# Side-chain swaps in a nanobody against a Luteimonas DUF7079 protein

The target was a DUF7079 family protein from an unclassified Luteimonas, or possibly one domain of it.

Target sequence: MPPSNKASPVQPSVEPKRLQLWQALSALFLDTEIDDGAIAAIARVVRDTSYSADEVHRALWGEVYPVLAPNLRSVAGNWSGWSDAWLLVHLRVHIGAVPTPRGRVAAAIVHDWTRVAAHLPPEFA

Starting nanobody, numbered sequentially along the chain: EVQLVESGGGLVQTGDSLRLSCAASGSTSSIEIMAWFRQAPGKQRELVARVTIDPTEYYADFAKVRFTISRDTAKQTVYLQMSSLRPEDTAVYYCAVSKKPKLYWGQGTQVTVSS

The two are predicted to dock like this:
């Protein structure tokens, strides 16, 4: 339960499995075509981390998307990925509800996420 | 460009405390995040703690109880207060700062904890 009063400056710890989830989700933001093998690999990691659909939604839209979405609009975008150190420094665990963003970049992510979710239980769609 | 200078490392005994410092200089006005990493011989570099300008602090599990990160915005300096040190804390400790899109690294300071 996230506090709503004078919040502690300390964020929740990042579990190793959350870093694994972040790495997998980050692949959706590479400036390159995502083939079916890569989609299946992302789904495998999501299953292996055992996060709920709500947690994965928050990770994708509340944690990864705000930081990595600019890569999909940049000519000088990242094509090879982000290091664990980079993700640990820049991403933050998000607590609370996260609306799915609107716009062309968000729609592109929704498209590829739909491909990932086809490998997962229905609540992930 | 950002230059980072770490200090405060050394040889200590199990149970001791140590305070690491890292001063950032150069183009520091847009530094968003300051962090400490460590790397023991033969192991991967791992995040110890980070602090944002807000400030919001994050700690790895091994560091939550025994280590405290803090930042002095006027000096553009980040600190790591380490207490109850154990031999497994032996590592080179690296300062890192984020000035998007780049992550800048210090040269590291050795911490050695003897039994």
């Amino acid at each position: 339960m996230p506090p709503s009063n004078k919040a502690s400056p300390v964020q929740p710890s990042v579990e190793p499995k959350r870093l694994q989830l972040w790495q997998a989700l980050s692949a959706l933001f590479l400036d390159t075509e995502i083939d079916d093998g890569a989609i299946a690999a992302i789904a495998r990691v999501v299953r292996d981390t055992s996060y709920s659909a709500d947690e994965v939604h928050r990770a994708l839209w509340g944690e990864v998307y705000p930081v990595l979405a600019p890569n999909l609009r940049s000519v000088a975008g990242n094509w090879s990925g982000w290091s664990d150190a980079w993700l640990l420094v820049h991403l933050r665990v998000h607590i609370g509800a996260v609306p799915t963003p609107r716009g062309r970049v968000a729609a592109a992510i929704v498209h590829d996420w739909t491909r990932v979710a086809a490998h997962l239980p229905p609540e992930f769609a | 460009e950002v230059q980072l200078v770490e200090s405060g490392g050394g040889l200590v005994q199990t149970g001791d405390s140590l305070r690491l410092s890292c001063a950032a200089s150069g183009s520091t006005s847009s530094i968003e995040i300051m962090a400490w990493f460590r790397q023991a011989p033969g192991k991967q570099r791992e995040l110890v703690a980070r602090v944002t300008i807000d400030p919001t602090e994050y700690y790895a599990d091994f560091a939550k109880v025994r280590f405290t990160i803090s930042r002095d915005t006027a000096k553009q300096t980040v600190y790591l207060q380490m207490s109850s040190l154990r031999p497994e804390d032996t590592a080179v400790y690296y300062c890192a700062v984020s000035k998007k899109p780049k992550l800048y690294w210090g040269q590291g300071t050795q911490v050695t904890v003897s039994s």

All structures and binding effects here were predicted from computer-built interfaces, and none was measured.

## Trial 1: R50S

The first swap replaced the long, positive R50 in the binder's CDR2 with a small serine. The starting design had no reliable placement on the target, so none of its residues had assignable contacts. The variant came out behind in the prediction. It also lacked a dependable pose, leaving no structural explanation.

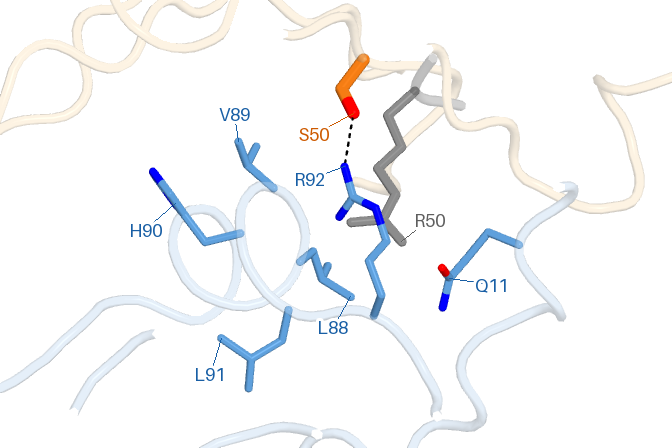
R50S is shown with the old side chain in gray, the new one in orange, and target residues Q11 and L88 through R92 in blue. Dashes in these pictures mark polar contacts in a single prediction; only those that persist from model to model count as bonds in the text.

## Trial 2: L103N

In the binder's CDR3, the hydrophobic L103, with no known partner, became a polar asparagine of similar size. The calculation disfavored the swap, and the pose remained uncertain. Losing nonpolar surface may have mattered, but no contacts could confirm it.

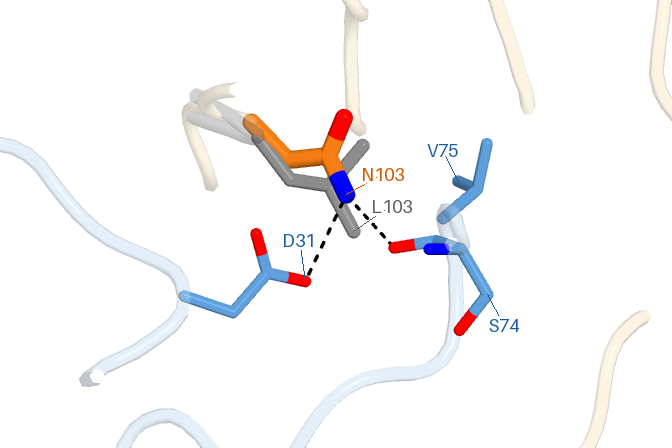
L103N is shown near target D31, S74 and V75, with the old binder laid onto the new pose.

## Trial 3: S98H

Also in CDR3 of the starting design, S98 exchanged its small hydroxyl for a histidine ring. This design fell behind the start in the prediction. H98 had no trustworthy contacts, so it was unclear whether its bulk was responsible.

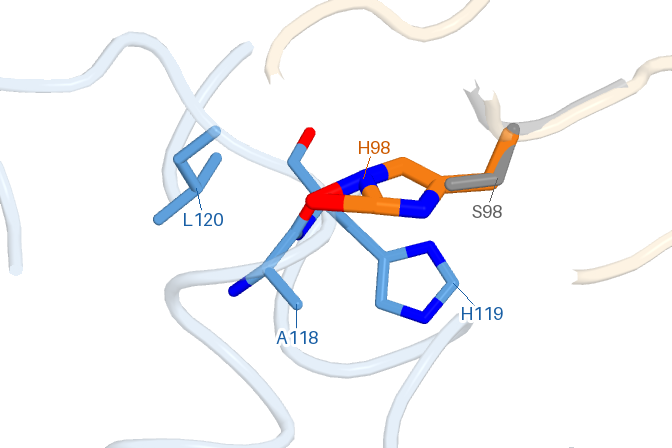
S98H appears with target A118, H119 and L120, the old binder overlaid on the new pose.

## Trial 4: R50D and T56V

Two swaps in the starting CDR2 reversed the charge at position 50 and replaced the hydroxyl of T56 with a methyl group. The pair was disfavored by the calculation. No settled interface emerged, and the effects of the two could not be separated.

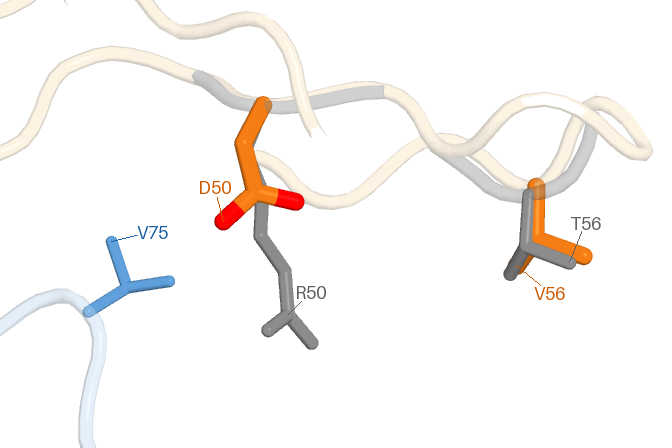
R50D and T56V are shown with target V75, the old binder placed on the new pose.

## Trial 5: R50Q

Glutamine replaced the binder's R50, whose partners were still unknown, keeping a fairly long hydrogen-bonding side chain without the charge. The prediction put it behind the start. The binder again had no clear position, although the result suggested that polarity alone could not substitute for arginine.

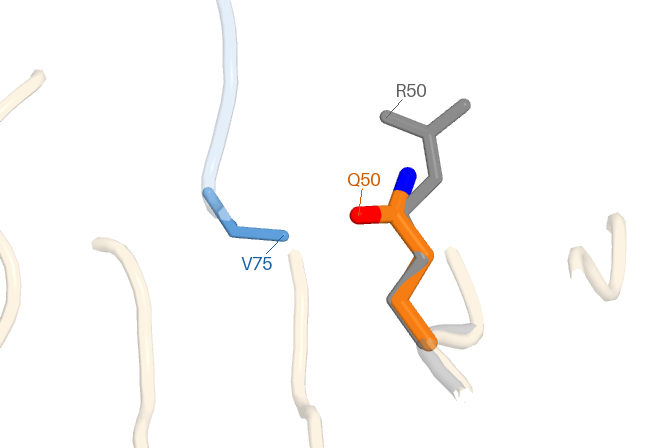
R50Q appears with target V75, the old binder superimposed on the new pose.

## Trial 6: I33Y and T56A

The starting design's I33, in CDR1, grew into an aromatic tyrosine, while T56 in CDR2 shrank to alanine. The calculation disfavored the combination. With no reliable pose before or after, the loss could not be traced to either swap.

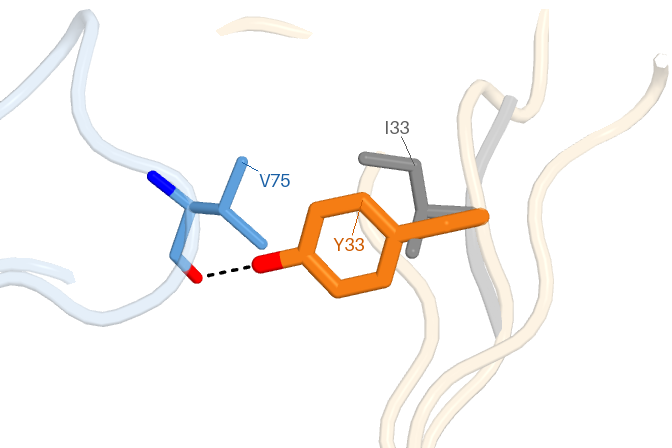
I33Y is shown with target V75, the old binder laid onto the new pose.

## Trial 7: R50W

Tryptophan put a broad, rigid ring system in place of the starting binder's flexible R50. The variant came out behind in the prediction. The added aromatic surface brought no convincing placement, and so no contacts to interpret.

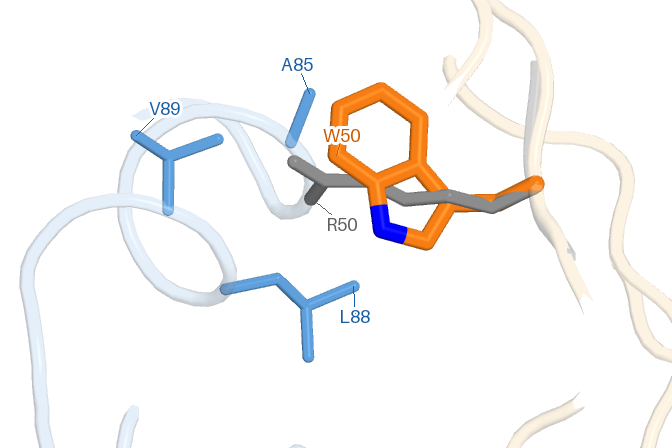
R50W is shown with target A85, L88 and V89, the old binder overlaid on the new pose.

## Trial 8: Y58R and S98T

In the binder's CDR2, Y58 became a positive arginine, and in CDR3, S98 gained a methyl group as threonine. Neither old residue had an established partner. The pair was disfavored by the calculation, for reasons the unresolved pose could not reveal. The starting design remained the best design so far.

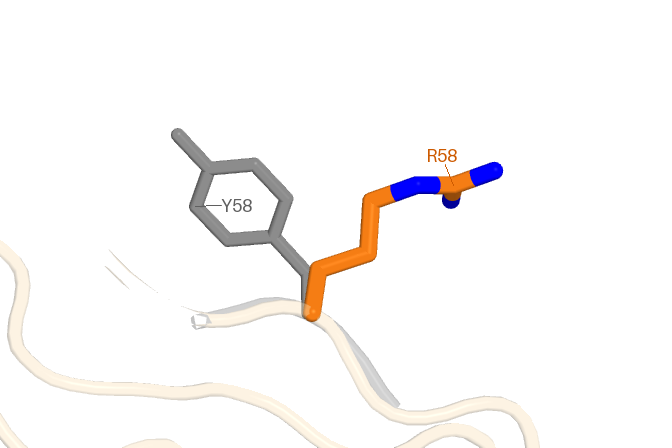
Y58R is shown with the old binder laid onto the new pose and no target residue close enough to draw.

## Trial 9: P101F

Phenylalanine replaced P101, a proline in the binder's CDR3 with no assignable contacts. The variant came out ahead in the prediction and became the best design so far.

The binder now had a defined pose, with F101 resting against W86 in a target helix and hydrogen-bonding to it through the F101 backbone. Proline restricts a loop's shape and lacks a backbone NH, so the swap may have both freed the main chain for that bond and supplied a ring to meet the tryptophan.

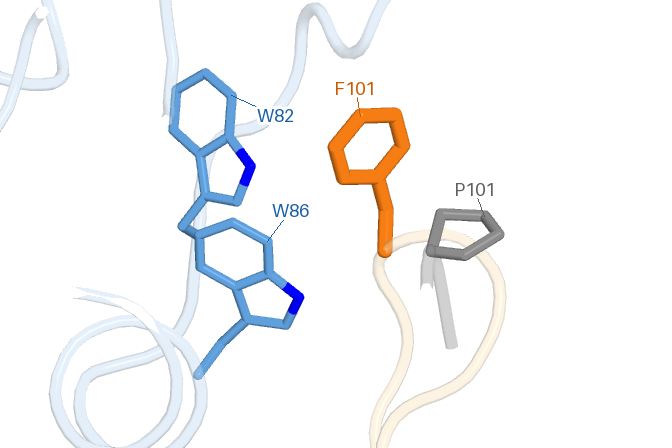
P101F is shown with target W82 and W86.

## Trial 10: R50Y

With P101F carried forward, the binder's R50 was changed to tyrosine. The arginine had lain against target V89 and hydrogen-bonded to the backbones of V89 and L91, despite sitting near the positive target R92. The calculation strongly disfavored the swap, and the defined pose was lost. Arginine can donate hydrogen bonds to several backbone carbonyls at once, which a single hydroxyl on a rigid ring probably could not reproduce.

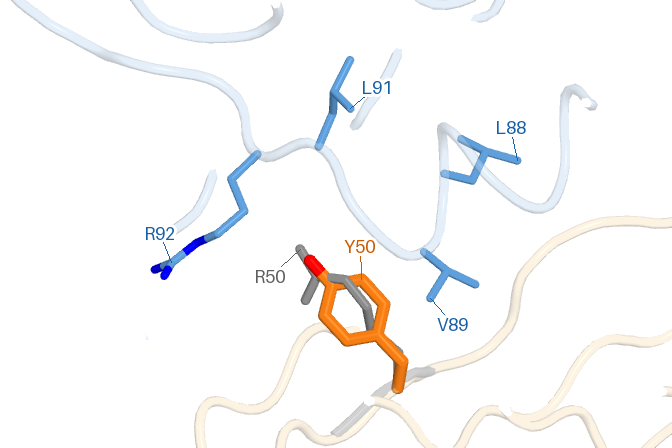
R50Y is shown with target L88, V89, L91 and R92, the variant laid onto the earlier design's pose.

## Trial 11: R50E

Glutamate replaced the same binder arginine, reversing the charge that had sat beside target V89, L91 and R92. The design came out far behind in the prediction and could no longer be placed reliably. A carboxylate might attract R92, but it cannot donate hydrogen bonds to carbonyls. Those bonds apparently mattered more than relief from the neighboring like charge.

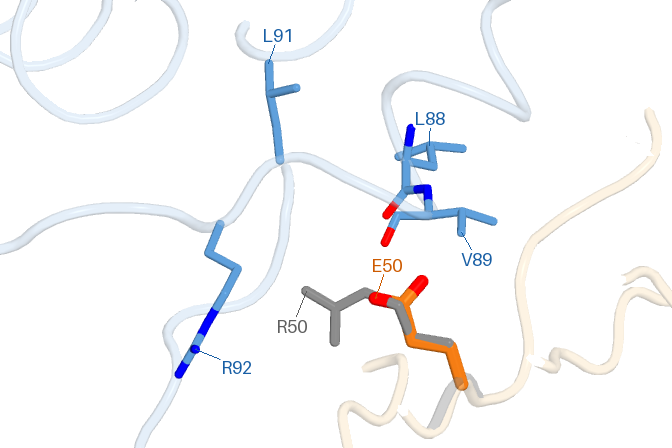
R50E appears with target L88, V89, L91 and R92, the variant overlaid on the earlier design's pose.

## Trial 12: T56N and Y58L

In the binder's CDR2, T56 became asparagine and Y58 became leucine. T56 had only grazed target R92, while Y58 had lain against target Q11 and S13 and hydrogen-bonded to the backbone of V14. The calculation favored the pair, and both swaps joined P101F in the best design so far.

N56 still only brushed R92, and L58 kept just the Q11 contact. This thinner set of contacts did not explain the gain, and the trial could not assign it to either swap.

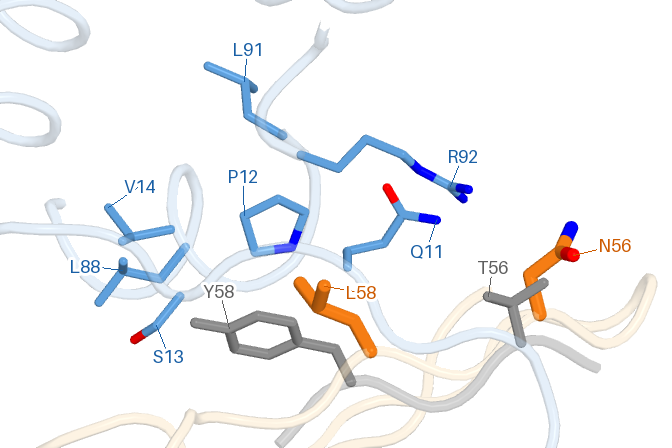
Y58L and T56N are shown with target Q11 through V14, L88, L91 and R92.

## Trial 13: L103Q

Glutamine replaced the binder's L103, which had nestled against A85, W86 and V89 on the target helix. The prediction put the variant far behind the best design so far, with no dependable pose. That helix face is largely nonpolar, and burying an amide against it was probably costly. The earlier result with asparagine agreed with this reading.

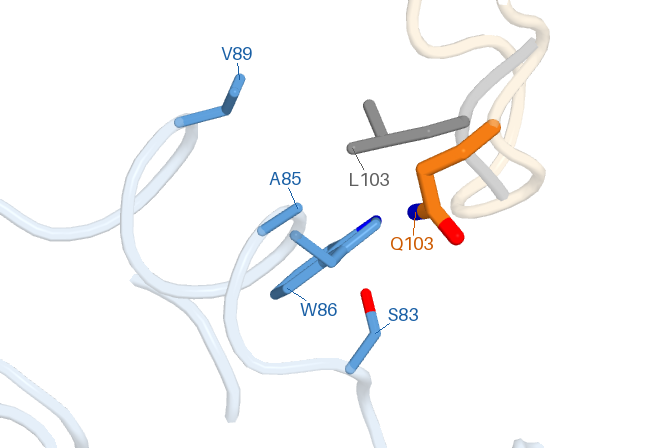
L103Q is shown with target S83, A85, W86 and V89, the variant placed on the earlier design's pose.

## Trial 14: K100Q

The binder's K100, a CDR3 lysine with no consistent target contact, became a neutral glutamine. The variant came out far ahead in the prediction, and the swap was carried forward.

Q100 had no lasting partner either, but the binder shifted. Its D54 formed a salt bridge with target R92, its N56 settled against that same arginine, and its R50 regained a hydrogen bond to the target L91 backbone. Contacts from binder L58 to target Q11 and from binder D61 to target S13 loosened. The benefit was probably indirect, perhaps through reduced positive charge or an altered CDR3 shape.

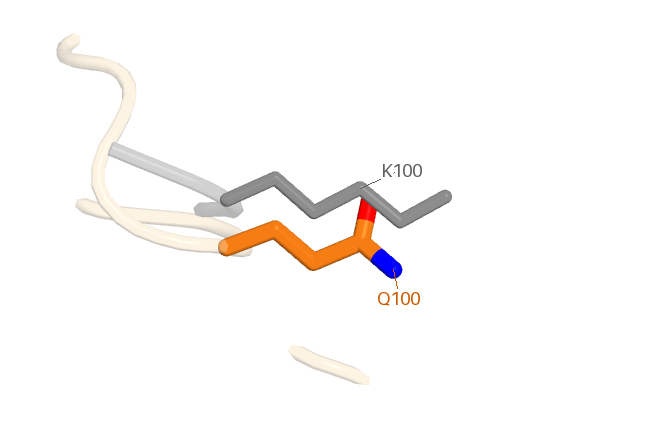
K100Q is shown with the old binder laid onto the new pose and no target residue within drawing distance.

## Trial 15: S98G

Glycine removed the side chain of the binder's S98, which had touched target H90 and hydrogen-bonded to it. The swap was heavily disfavored by the calculation.

G98 hardly reached H90, and the pose moved. Binder F101 picked up target N78, but binder L58 left target S13, and binder Y59 lost its main-chain hydrogen bonds with target P12 and V14. The missing hydroxyl, the added flexibility of glycine, or both may have unsettled the interface as far away as CDR2.

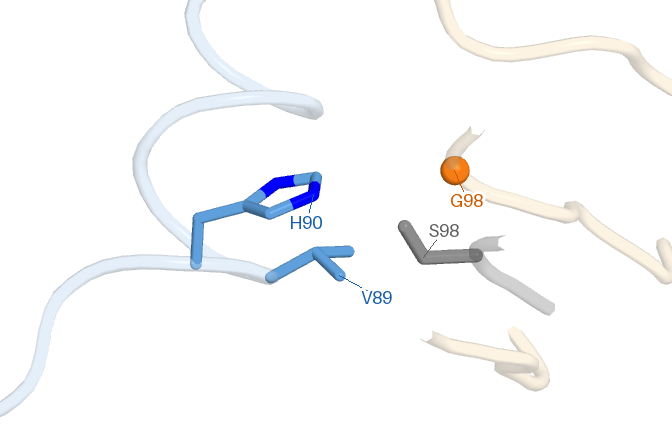
S98G is shown with target V89 and H90.

## Trial 16: L58Y and F101M

This trial restored tyrosine at binder position 58 and put a flexible methionine at 101. L58 had been resting on target S13 and V14, and F101 on target W86 and H90. The pair came out behind in the prediction.

Y58 touched Q11, S13 and V14 and bonded to the V14 backbone, while M101 kept both interactions with W86 but lost H90. As the pose shifted, binder R50 lost its packing against target V89 and its bond to L91, and the salt bridge from binder D54 to target R92 broke. These losses may have outweighed the tyrosine's extra contacts, though neither swap could be blamed alone.

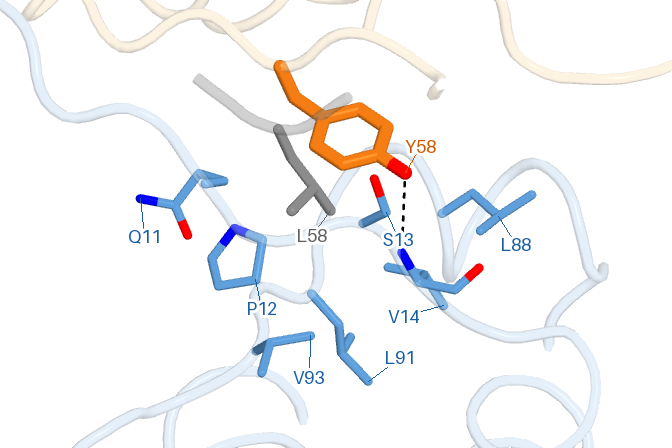
L58Y is shown with target Q11 through V14, L88, L91 and V93.

## Trial 17: I33V

Valine shortened the binder's I33 by one carbon, where CDR1 had met both V89 and H90 of the target. The calculation disfavored this by a wide margin.

V33 reached only H90. The binder moved, its R50 losing the bond to the target L91 backbone and its L58 leaving target S13 and V14. Isoleucine's extra reach toward V89 probably helped hold the neighboring contacts in register.

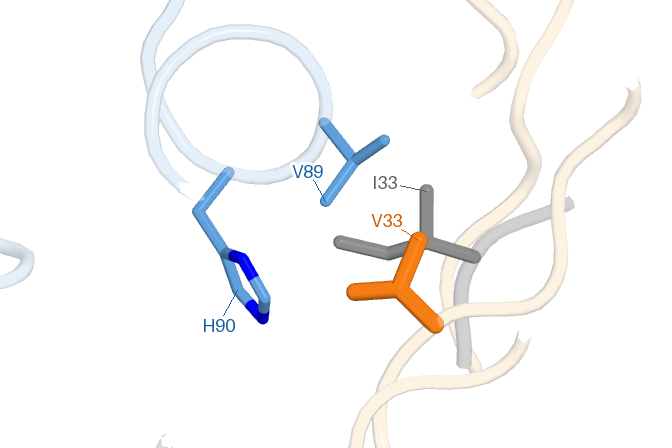
I33V is shown with target V89 and H90.

## Trial 18: N56T

The binder's N56, which had leaned on target R92, reverted to threonine. The variant came out about level in the prediction, and the best design so far kept N56.

In a shifted pose, T56 touched target P9 and Q11. Binder E57 gained contact and a hydrogen bond with target S8, plus a main-chain bond with P9. Meanwhile binder D54 lost its salt bridge to R92, and binder L58 left target S13 and V14. These changes apparently balanced out. The tie hinted that Y58L had mattered more in trial 12, although K100Q had since changed the background.

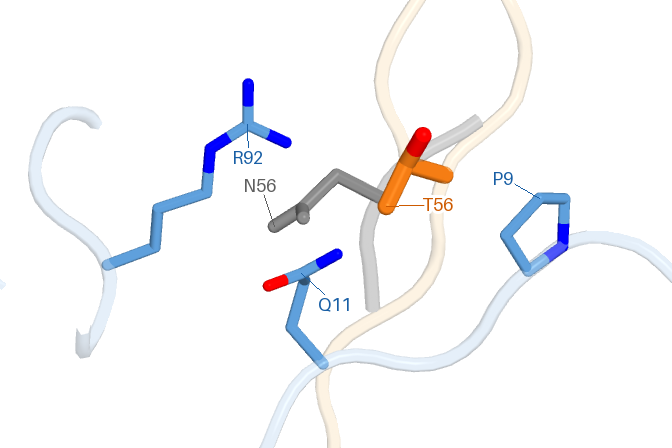
N56T is shown with target P9, Q11 and R92.

## Trial 19: R50S

Serine was tried again at binder position 50, now in a design where arginine touched target V89 and bonded to the V89 and L91 backbones. The variant fell far behind in the prediction and had no reliable pose. Serine was probably too short to reach those carbonyls, and the swap was not kept.

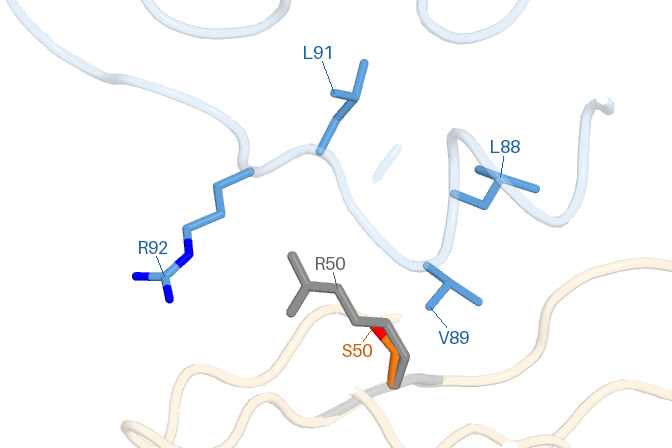
R50S is shown with target L88, V89, L91 and R92, the variant laid onto the earlier design's pose.

## The design with T56N, Y58L, K100Q and P101F

The best design overall came from trial 14. It finished far ahead of the start in the prediction, with a confidently modelled interface.

Final sequence: EVQLVESGGGLVQTGDSLRLSCAASGSTSSIEIMAWFRQAPGKQRELVARVTIDPNELYADFAKVRFTISRDTAKQTVYLQMSSLRPEDTAVYYCAVSKQFKLYWGQGTQVTVSS

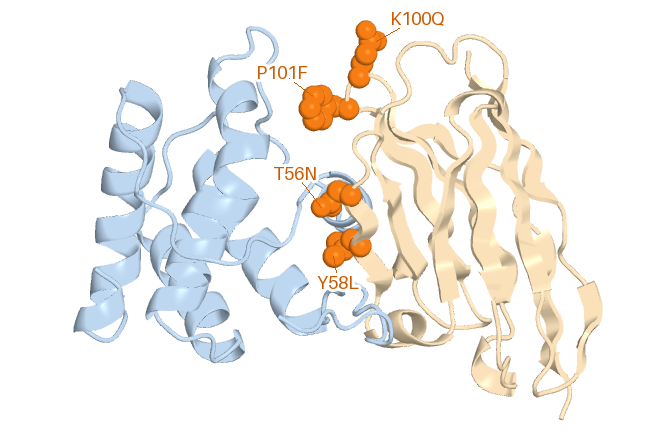
The whole final complex is shown with the target in pale blue, the binder in pale orange, and the side chains changed by T56N, Y58L, K100Q and P101F as orange spheres.

## What this target wants from a binder

The predictions favored nonpolar cover for the target helix from A85 to H90. Binder I33 met V89 and H90, F101 met W86 and H90, and L103 met A85, W86 and V89. The preferred side chains were a full-length isoleucine at 33, an aromatic ring at 101 and a hydrophobic leucine at 103. Binder framework residues F37, L47 and W105 completed the patch but were never varied.

The calculation also favored specific polar partners: arginine at binder position 50 for the target V89 and L91 backbones, and serine at 98 for target H90. Every design that replaced either came out behind. At binder position 100, glutamine was strongly preferred to lysine despite having no steady contact, and it came with a salt bridge from binder D54 to target R92.

Along the target loop from Q11 to E15, the favored pose paired the main chain of binder Y59 with P12 and V14, supported by binder L58, D61 and K64. Position 56 accepted asparagine or threonine, and the case for leucine at 58 rested on paired swaps.

The predictions argued against polar amides at binder position 103, a shorter side chain at 33, glycine or histidine at 98, proline at 101, and giving up R50 to complement the charge of target R92.